# An antibody Fv against a Thiotrichales sulfurtransferase

Our target was a sulfurtransferase from Thiotrichales, or possibly one domain of it. The site brought together two stretches of helix and loop, one rich in acidic and polar residues, the other presenting a cluster of leucine, isoleucine and phenylalanine.

Target sequence: MDNYNIDSEGFLLDFDSWDIKFCEHIADQEGILLSDKHFIIINFLREYYKKNHKSPAIRELVKSLKDKYGNEIGNSLFLQILFPVSPAVQAAKLAGLPKPKKCI

Starting Fv: VH: EVQLVESGAEVKKPGSSVKVSCKASGDSFSDLFISWVRQAPGQGLEWMGGIFIPFDYINYAQKFQGRVTITADESTSTAYMELSSLRSEDTAVYYCARELVERSDSGRIIWAMTVWGQGTTVTVSS VL: QSALTQPASVSGSLGQSVTISCTGSSSDIGRYGYLSWYQQHPGKAPNLMIYDTNRASGVSNRFSGSKSGNTASLTISGLQAEDEADYYCSSPYRNILTVFGGGTKLTVL

The predicted pose of the binder on its target:
């Protein structure tokens, strides 16, 4: 972890320095057992950030996933099962995105 | 409320497999979170694994990884647990249970086994 | 190995109160913010008593749950003979994994 530029809350500051090693380390800190379903969300978020230059809040994340993958993945319960403490925040952290801003 | 009915008692030989069924009624099966828990005679409860049926999202306890297979058949509203390479220490009562998956006031998932099957006794002897 | 530690047994007299403890060996208990309690009579399936700090449907107000850090407590007041049973705590572990404590046998004197 000392090879990564991370803020005081553990968010990656350099988006392009992200790799699977960083993701696995954050997952261990967050108490998350990574699965293929986690990587569907993580990879989606990395592409989302390339396009939009922001981390989505939970409502936008659900909507964007629903638009791409349908209701079974674009579902707040699915995200809560994968990221049980704070879905949008935990998913962004694992994906090497900045902390989501709370938006209306 | 959901009701869970399990298959009948089984007597098995070492090295074989057992497949226990858990038929759900009362709620939509496609929305259920089903866990499997076993209890050897005189022993405590041991979580084996679970399936969140809406997403076919399956997880196993590390102890059973590689020997346990959990599946669901939506057409019959039935979940299954299969345990392979049976040994005498697999003698136990096997329960299925519906986990409550709700958002707390803080937005967190609450997991609790609100409804239990009656249990299936599996005896492994030579 | 159980990640949740319970005493093997506790006892109390009719009409008294007892408290059964459940202590986690990791911060995962505190991370998810809740534990559950199950009662099991001999030969029967477990029955949910407490989830987080809420009583399950039909459970007497003599049962209450609390937690502090990695320790949860089940308190049973006004002990009755039918309270004699095994009691298990449980916690989520990681995503959707569940762990049980080793169980506590309650004897009503």
């Amino acid at each position: 972890m000392d090879n990564y530029n991370i803020d005081s809350e553990g968010f990656l500051l350099d988006f392009d320095s992200w790799d699977i090693k960083f993701c696995e380390h954050i997952a261990d800190q967050e108490g998350i057992l990574l699965s293929d379903k986690h990587f569907i969300i993580i990879n989606f978020l990395r592409e989302y950030y390339k396009k939009n230059h922001k981390s989505p809040a939970i409502r936008e994340l659900v909507k964007s996933l629903k638009d791409k993958y349908g209701n079974e993945i674009g579902n707040s319960l699915f995200l809560q099962i994968l990221f049980p403490v704070s879905p949008a925040v935990q998913a962004a952290k694992l994906a090497g995105l900045p902390k989501p801003k709370k938006c209306i | 409320e959901v009701q869970l009915v399990e298959s009948g008692a089984e007597v098995k030989k070492p090295g074989s497999s057992v497949k226990v069924s858990c038929k759900a009624s009362g709620d939509s099966f496609s929305d259920l979170f089903i866990s499997w828990v076993r209890q050897a005679p005189g022993q405590g409860l041991e979580w084996m694994g679970g399936i969140f049926i809406p997403f076919d999202y399956i997880n196993y306890a590390q102890k059973f990884q590689g020997r346990v297979t959990i599946t669901a058949d939506e057409s019959t509203s039935t979940a299954y647990m299969e345990l392979s390479s049976l040994r005498s220490e697999d003698t136990a009562v096997y329960y299925c249970a519906r986990e409550l998956v709700e958002r707390s006031d803080s937005g967190r998932i609450i997991w609790a086994m609100t409804v239990w099957g009656q249990g299936t006794t599996v005896t492994v002897s030579s | 190995q159980s990640a949740l530690t319970q005493p093997a047994s506790v006892s109390g007299s009719l009409g008294q109160s007892v408290t059964i403890s459940c202590t986690g060996s990791s911060s995962d208990i505190g991370r998810y913010g809740y534990l559950s309690w199950y009662q099991q009579h001999p030969g029967k399936a477990p029955n949910l008593m407490i989830y987080d700090t809420n009583r399950a449907s039909g459970v007497s107000n003599r049962f209450s749950g609390s937690k502090s850090g990695n320790t949860a407590s089940l308190t049973i007041s006004g002990l009755q003979a039918e309270d004699e049973a095994d009691y298990y705590c449980s916690s989520p572990y990681r995503n959707i994994l569940t762990v049980f404590g080793g169980g506590t046998k309650l004897t009503v004197l």

Every structure and every effect on binding came from a computational model's assessment of the interface, and none was measured. Numbering ran sequentially along each chain, without an antibody scheme. I'll mark binder residues HC for heavy chain and LC for light chain, so unmarked residues are the target's.

At the start, CDR-H2 lay against Leu77, Phe78, Ile81 and Leu82, while CDR-H3 reached Ser76, Leu77 and Gln80. The LC loops covered much of the stretch from Asp28 to Leu33. Each design was built on the best one so far, which I'll call the template, and compared with it.

## The HC loops and their LC neighbours

We began with HC F55W + HC Y57R + LC Y32T, which was predicted to destabilize the complex severely. In the template, HC Phe55 and HC Tyr57 had together covered Phe78, Ile81 and Leu82, and LC Tyr32 had hydrogen-bonded to the Gly31 backbone. The variant could not be placed reliably. Extra bulk, a charge beside nonpolar residues or the shorter LC side chain could each have been responsible. We kept the starting Fv.

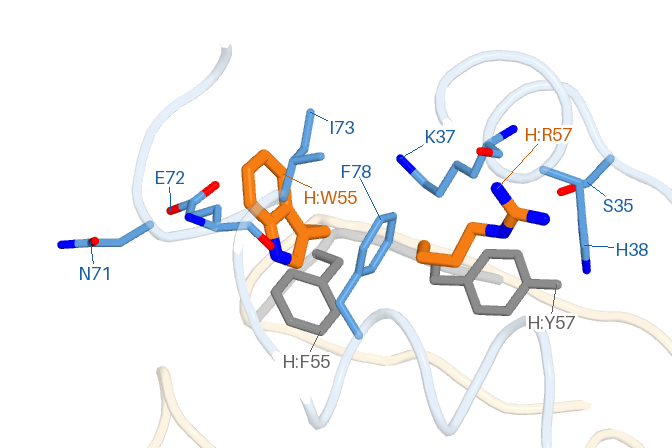
HC F55W + HC Y57R laid onto the template's pose near Lys37, Glu72 and Phe78, with old side chains gray, new ones orange and target residues blue. The close-ups each come from a single predicted structure, whose polar contacts are dashed; the discussion ignores those that don't recur across predictions.

Next came HC P54N, predicted to stabilize the complex greatly. Both proline and asparagine only grazed Glu72, so the local contacts did not explain the gain. Elsewhere, HC Phe55 reached Ile81, HC Arg103 gained a hydrogen bond to Gln80 and LC Arg94 met Leu33, although HC Val101 left Leu77. Removing proline's backbone constraint may have let the loop settle better. This became the template.

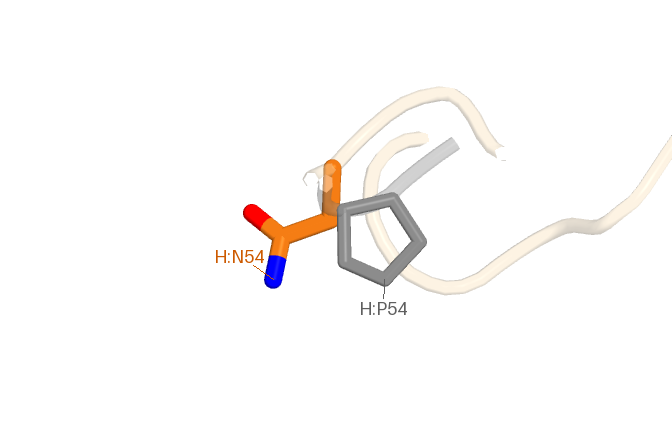
HC P54N, with no target residue near enough to be drawn.

For HC G107S + HC I109L + HC T114S, the prediction was a more stable complex. HC Ile109 had rested against Gln80, whereas leucine also reached Leu77 and Ile81. HC residue 107 kept its backbone hydrogen bond to Gln80, HC residue 114 still had no steady partner, and LC Asn95 lost contacts with Gly31 and Pro84. Leucine's branching plausibly suited the hydrophobic surface, but no replacement was tested alone. All three were carried forward.

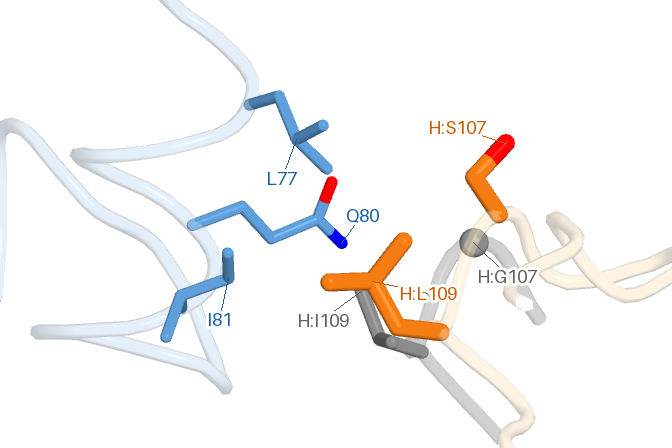
HC I109L + HC G107S beside Leu77, Gln80 and Ile81.

## CDR-L3 and the loop around Leu33

The design HC D56Y + HC S107N + LC N95M was predicted to be strongly destabilizing. LC Asn95 had hydrogen-bonded to His38 and the Leu33 backbone, a role methionine's side chain could hardly fill. Yet HC Asp56, at the fringe of Lys37, and HC Ser107, bonded to Gln80, had changed too. With no dependable arrangement to inspect, the cause stayed open, and the template stood.

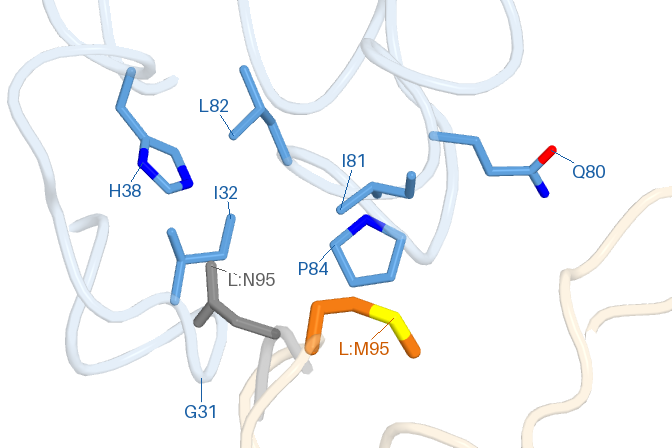
LC N95M among Gly31, His38, Ile81, Leu82 and Pro84.

LC N95D, on its own, was predicted to destabilize the complex sharply. Aspartate preserved the shape of asparagine but exchanged a hydrogen-bond donor for a negative charge. The modelled placement was uncertain, so I can only infer that the pocket by Leu33 and His38 preferred a neutral amide, able to donate to backbone carbonyls. Asparagine stayed.

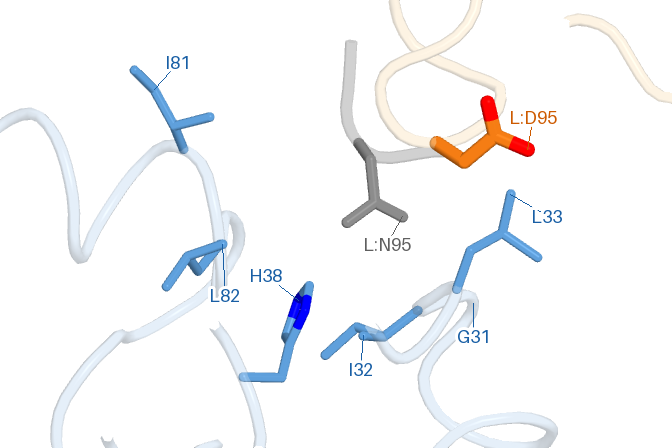
LC N95D overlaid on the template's pose, near Gly31, Leu33 and His38.

## CDR-H2 and the helix bearing Phe78 and Ile81

With HC N54S + HC F55L + HC R103D, predicted stability fell steeply. HC Phe55 had spanned Glu72, Asn75, Leu77, Phe78 and Ile81, with a backbone hydrogen bond to Lys37; leucine kept only Glu72 and Phe78. Aspartate at HC 103 lost the bond to Gln80, while serine at HC 54 still just brushed Glu72. The Fv also shifted, separating HC Tyr57 from Phe78 and HC Leu109 from Ile81. Several losses probably added up, and the design was set aside.

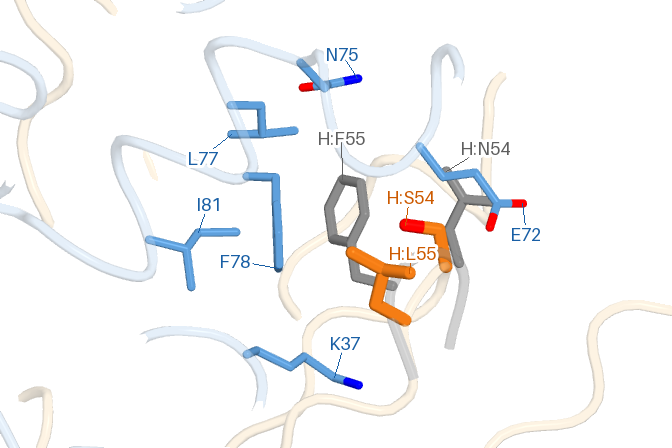
HC F55L + HC N54S with Lys37, Glu72, Asn75, Leu77, Phe78 and Ile81.

HC Y57F left predicted stability essentially unchanged. The ring held on to Phe78, Ile81 and Leu82 and traded His38 for Ser35 and Lys37. New contacts elsewhere, including HC Phe33 against Ile81, brought no clear advantage. The hydroxyl seemed dispensable, but the template retained tyrosine.

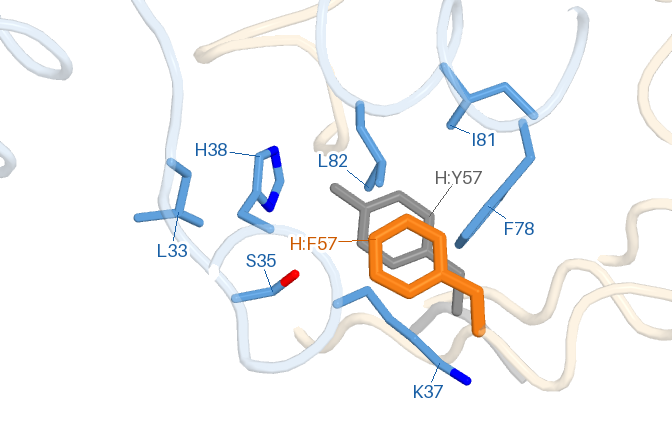
HC Y57F surrounded by Ser35, Lys37, His38, Phe78, Ile81 and Leu82.

Then came HC F52H + HC D56S + LC L97D, with a large predicted destabilization. HC Phe52 had leaned on Ile81 and LC Leu97 on Leu33, while HC Asp56 had been marginal. No trustworthy geometry emerged for the variant. Making nonpolar contact residues polar or charged was a likely cause, though their shares could not be separated. None was kept.

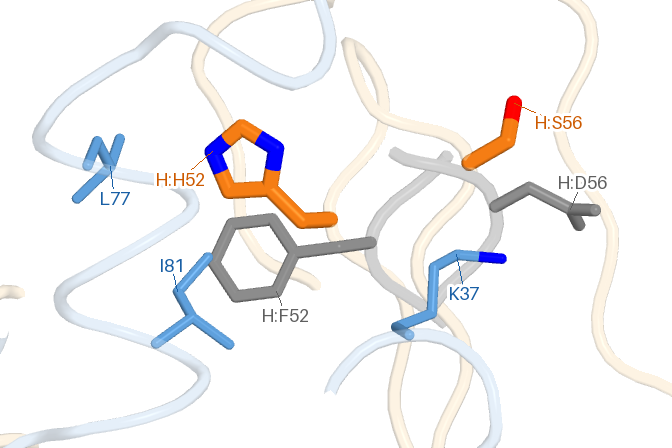
HC F52H + HC D56S near Lys37, Leu77 and Ile81.

## Where CDR-L3 and CDR-H2 share the site

LC R94V was predicted to destabilize the complex. Arginine had stretched across Gly31 and Leu33, and valine touched only Leu33. A short side chain apparently lacked the reach, and losing a positive charge near Asp28 may also have mattered. Arginine remained.

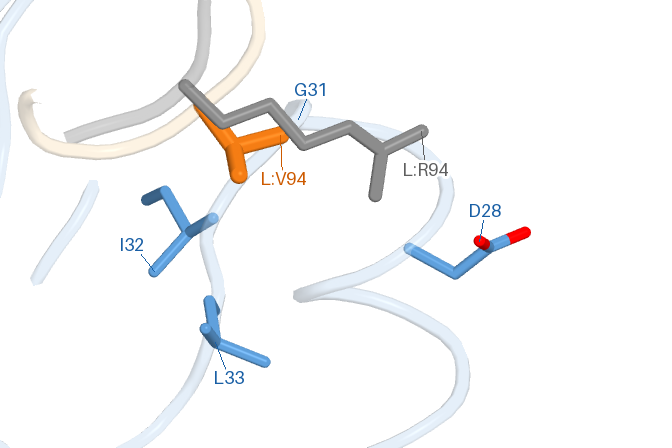
LC R94V facing Asp28, Gly31, Ile32 and Leu33.

HC Y57I gave a complex predicted to be less stable. Isoleucine kept Phe78 and Ile81 and picked up Lys37, but gave up His38 and Leu82. A regained backbone hydrogen bond between LC Asn95 and Gly31 did not compensate. Since phenylalanine had been tolerated, the breadth of an aromatic ring seemed to matter beyond hydrophobicity alone. The template was unchanged.

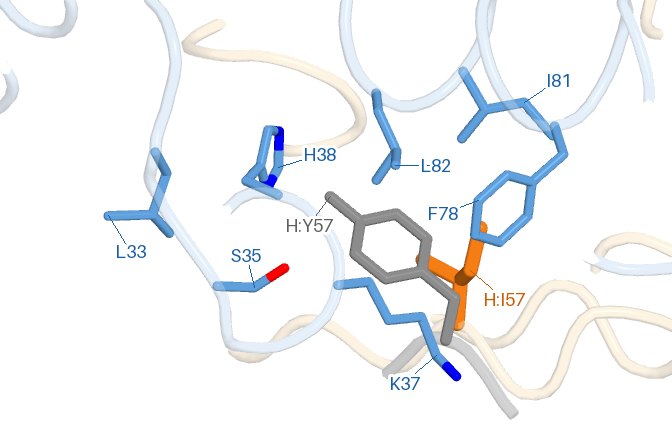
HC Y57I with Lys37, His38, Phe78, Ile81 and Leu82.

For LC I96E, the computed destabilization was large. Notice that isoleucine had only skimmed Ile81. Glutamate found no stable partner, and its neighbours suffered: LC Arg94 lost Gly31, and LC Asn95 lost its hydrogen bond to the Leu33 backbone. The isoleucine, which we kept, may have helped hold CDR-L3 in shape.

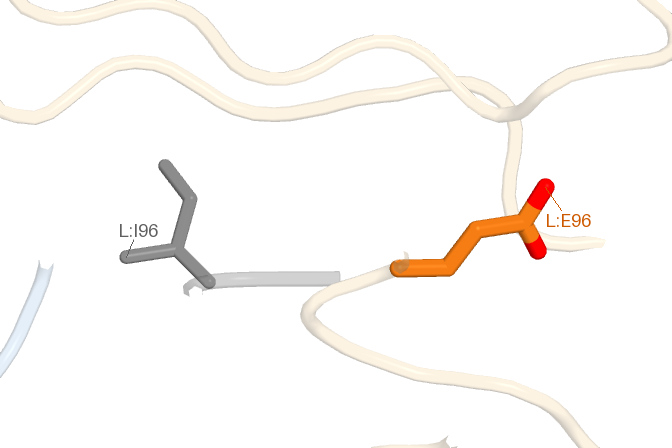
LC I96E, with the old binder laid onto the new pose and no target residue close enough to show.

## The HC loops on either side of Ile81

HC R103S was predicted to destabilize the complex heavily. Arginine had hydrogen-bonded to Gln80, and with serine the Fv had no well-defined position. Aspartate had lost the same bond in an earlier combination, which suggested that this position needed a long donor. The replacement was dropped.

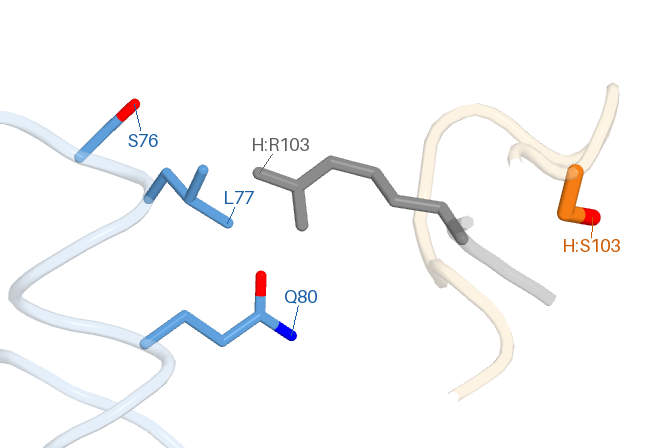
HC R103S superimposed on the template's pose beside Ser76, Leu77 and Gln80.

Next was HC Y57S, for which predicted stability dropped a long way. Tyrosine had covered His38, Phe78, Ile81 and Leu82, and the variant's placement was unreliable. We could now read a gradient: phenylalanine matched tyrosine, isoleucine fell short and serine fell far short. The position appeared to call for a broad nonpolar face, and tyrosine stayed.

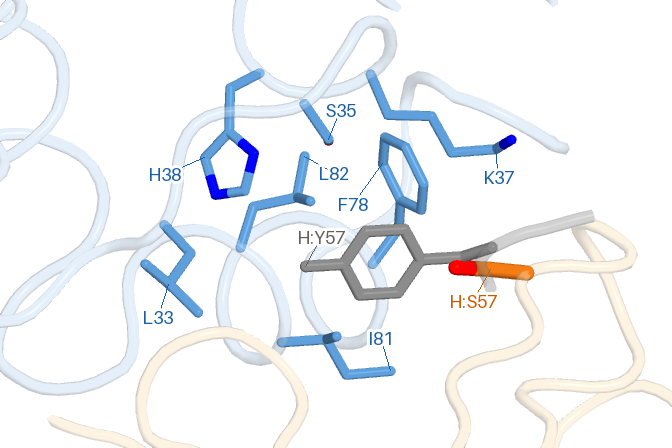
HC Y57S near His38, Phe78, Ile81 and Leu82.

The replacement HC F55M was predicted to be destabilizing. Methionine preserved the backbone hydrogen bond to Lys37 and the contacts with Phe78 and Ile81, but no longer met Glu72, Asn75 or Leu77. Like leucine before it, it seemed to cover less of the patch than the ring did. We retained phenylalanine.

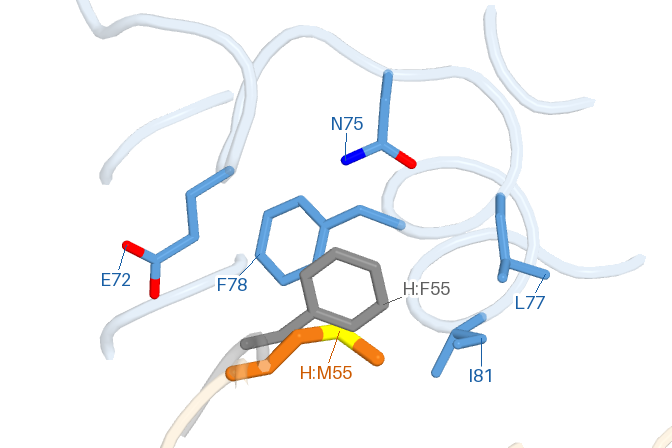
HC F55M against Glu72, Asn75, Leu77, Phe78 and Ile81.

HC W111F was predicted to stabilize the complex. Tryptophan had made no lasting target contact, and phenylalanine touched Ile81 only lightly. Farther away, HC Arg108 met Val85, and LC Asn95 gained hydrogen bonds to the backbones of Gly31 and Ile81. The benefit was probably indirect, with the smaller ring letting nearby loops sit more closely. This design became the template.

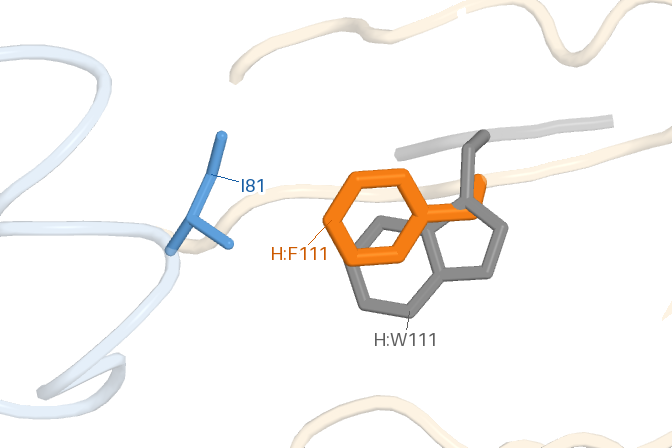
HC W111F next to Ile81.

On that template, HC Y57F made no appreciable difference to predicted stability. Phenylalanine kept Lys37, Phe78, Ile81 and Leu82 and added Ser35. LC Tyr32 and LC Asn95 gained hydrogen bonds to the backbones of Glu30 and Leu82, respectively, and LC Ile96 met Leu33. Once again, extra contacts did not mean a better prediction, and tyrosine was retained.

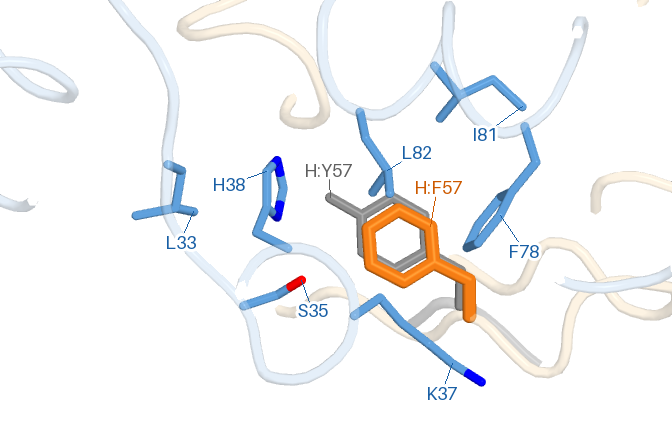
HC Y57F among Ser35, Lys37, Phe78, Ile81 and Leu82.

## The whole interface

The best design overall carried HC P54N + HC G107S + HC I109L + HC W111F + HC T114S. It was predicted to form a far more stable complex than the starting Fv, and its interface was modelled with confidence.

Final Fv: VH: EVQLVESGAEVKKPGSSVKVSCKASGDSFSDLFISWVRQAPGQGLEWMGGIFINFDYINYAQKFQGRVTITADESTSTAYMELSSLRSEDTAVYYCARELVERSDSSRLIFAMSVWGQGTTVTVSS VL: QSALTQPASVSGSLGQSVTISCTGSSSDIGRYGYLSWYQQHPGKAPNLMIYDTNRASGVSNRFSGSKSGNTASLTISGLQAEDEADYYCSSPYRNILTVFGGGTKLTVL

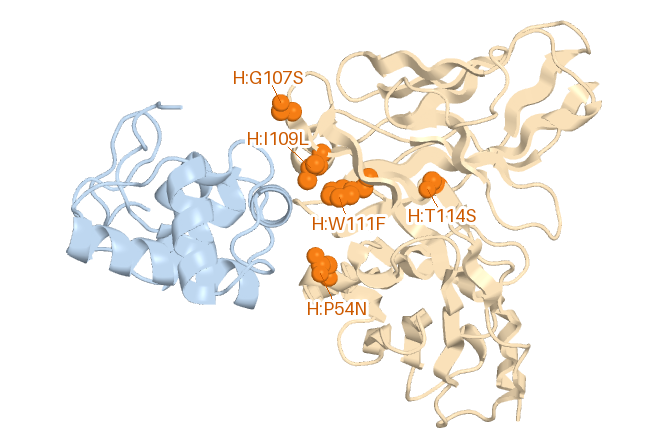
The whole final complex, with the target pale blue, the binder pale orange and side chains that differ from the start as orange spheres.

So what did this target want? Over Leu77, Phe78, Ile81 and Leu82, the predictions favored aromatic cover: phenylalanine at HC 55, and tyrosine or phenylalanine at HC 57. HC Phe52 and HC Leu109 completed that surface, and LC Leu97 covered Leu33, though these positions were varied only in combinations. Around the patch, the predictions favored a long donor at HC Arg103 for Gln80, a long positive side chain at LC Arg94, which formed a salt bridge with Asp28 in the final model, and a neutral amide at LC Asn95 for the target's backbone.

Positions with little direct contact mattered too, with asparagine favored over proline at HC 54, phenylalanine over tryptophan at HC 111, and isoleucine over glutamate at LC 96. The changes to avoid, by these predictions, were removing the rings at HC 55 and 57, shortening the arginines at HC 103 and LC 94, and placing negative charge at LC 95 or 96.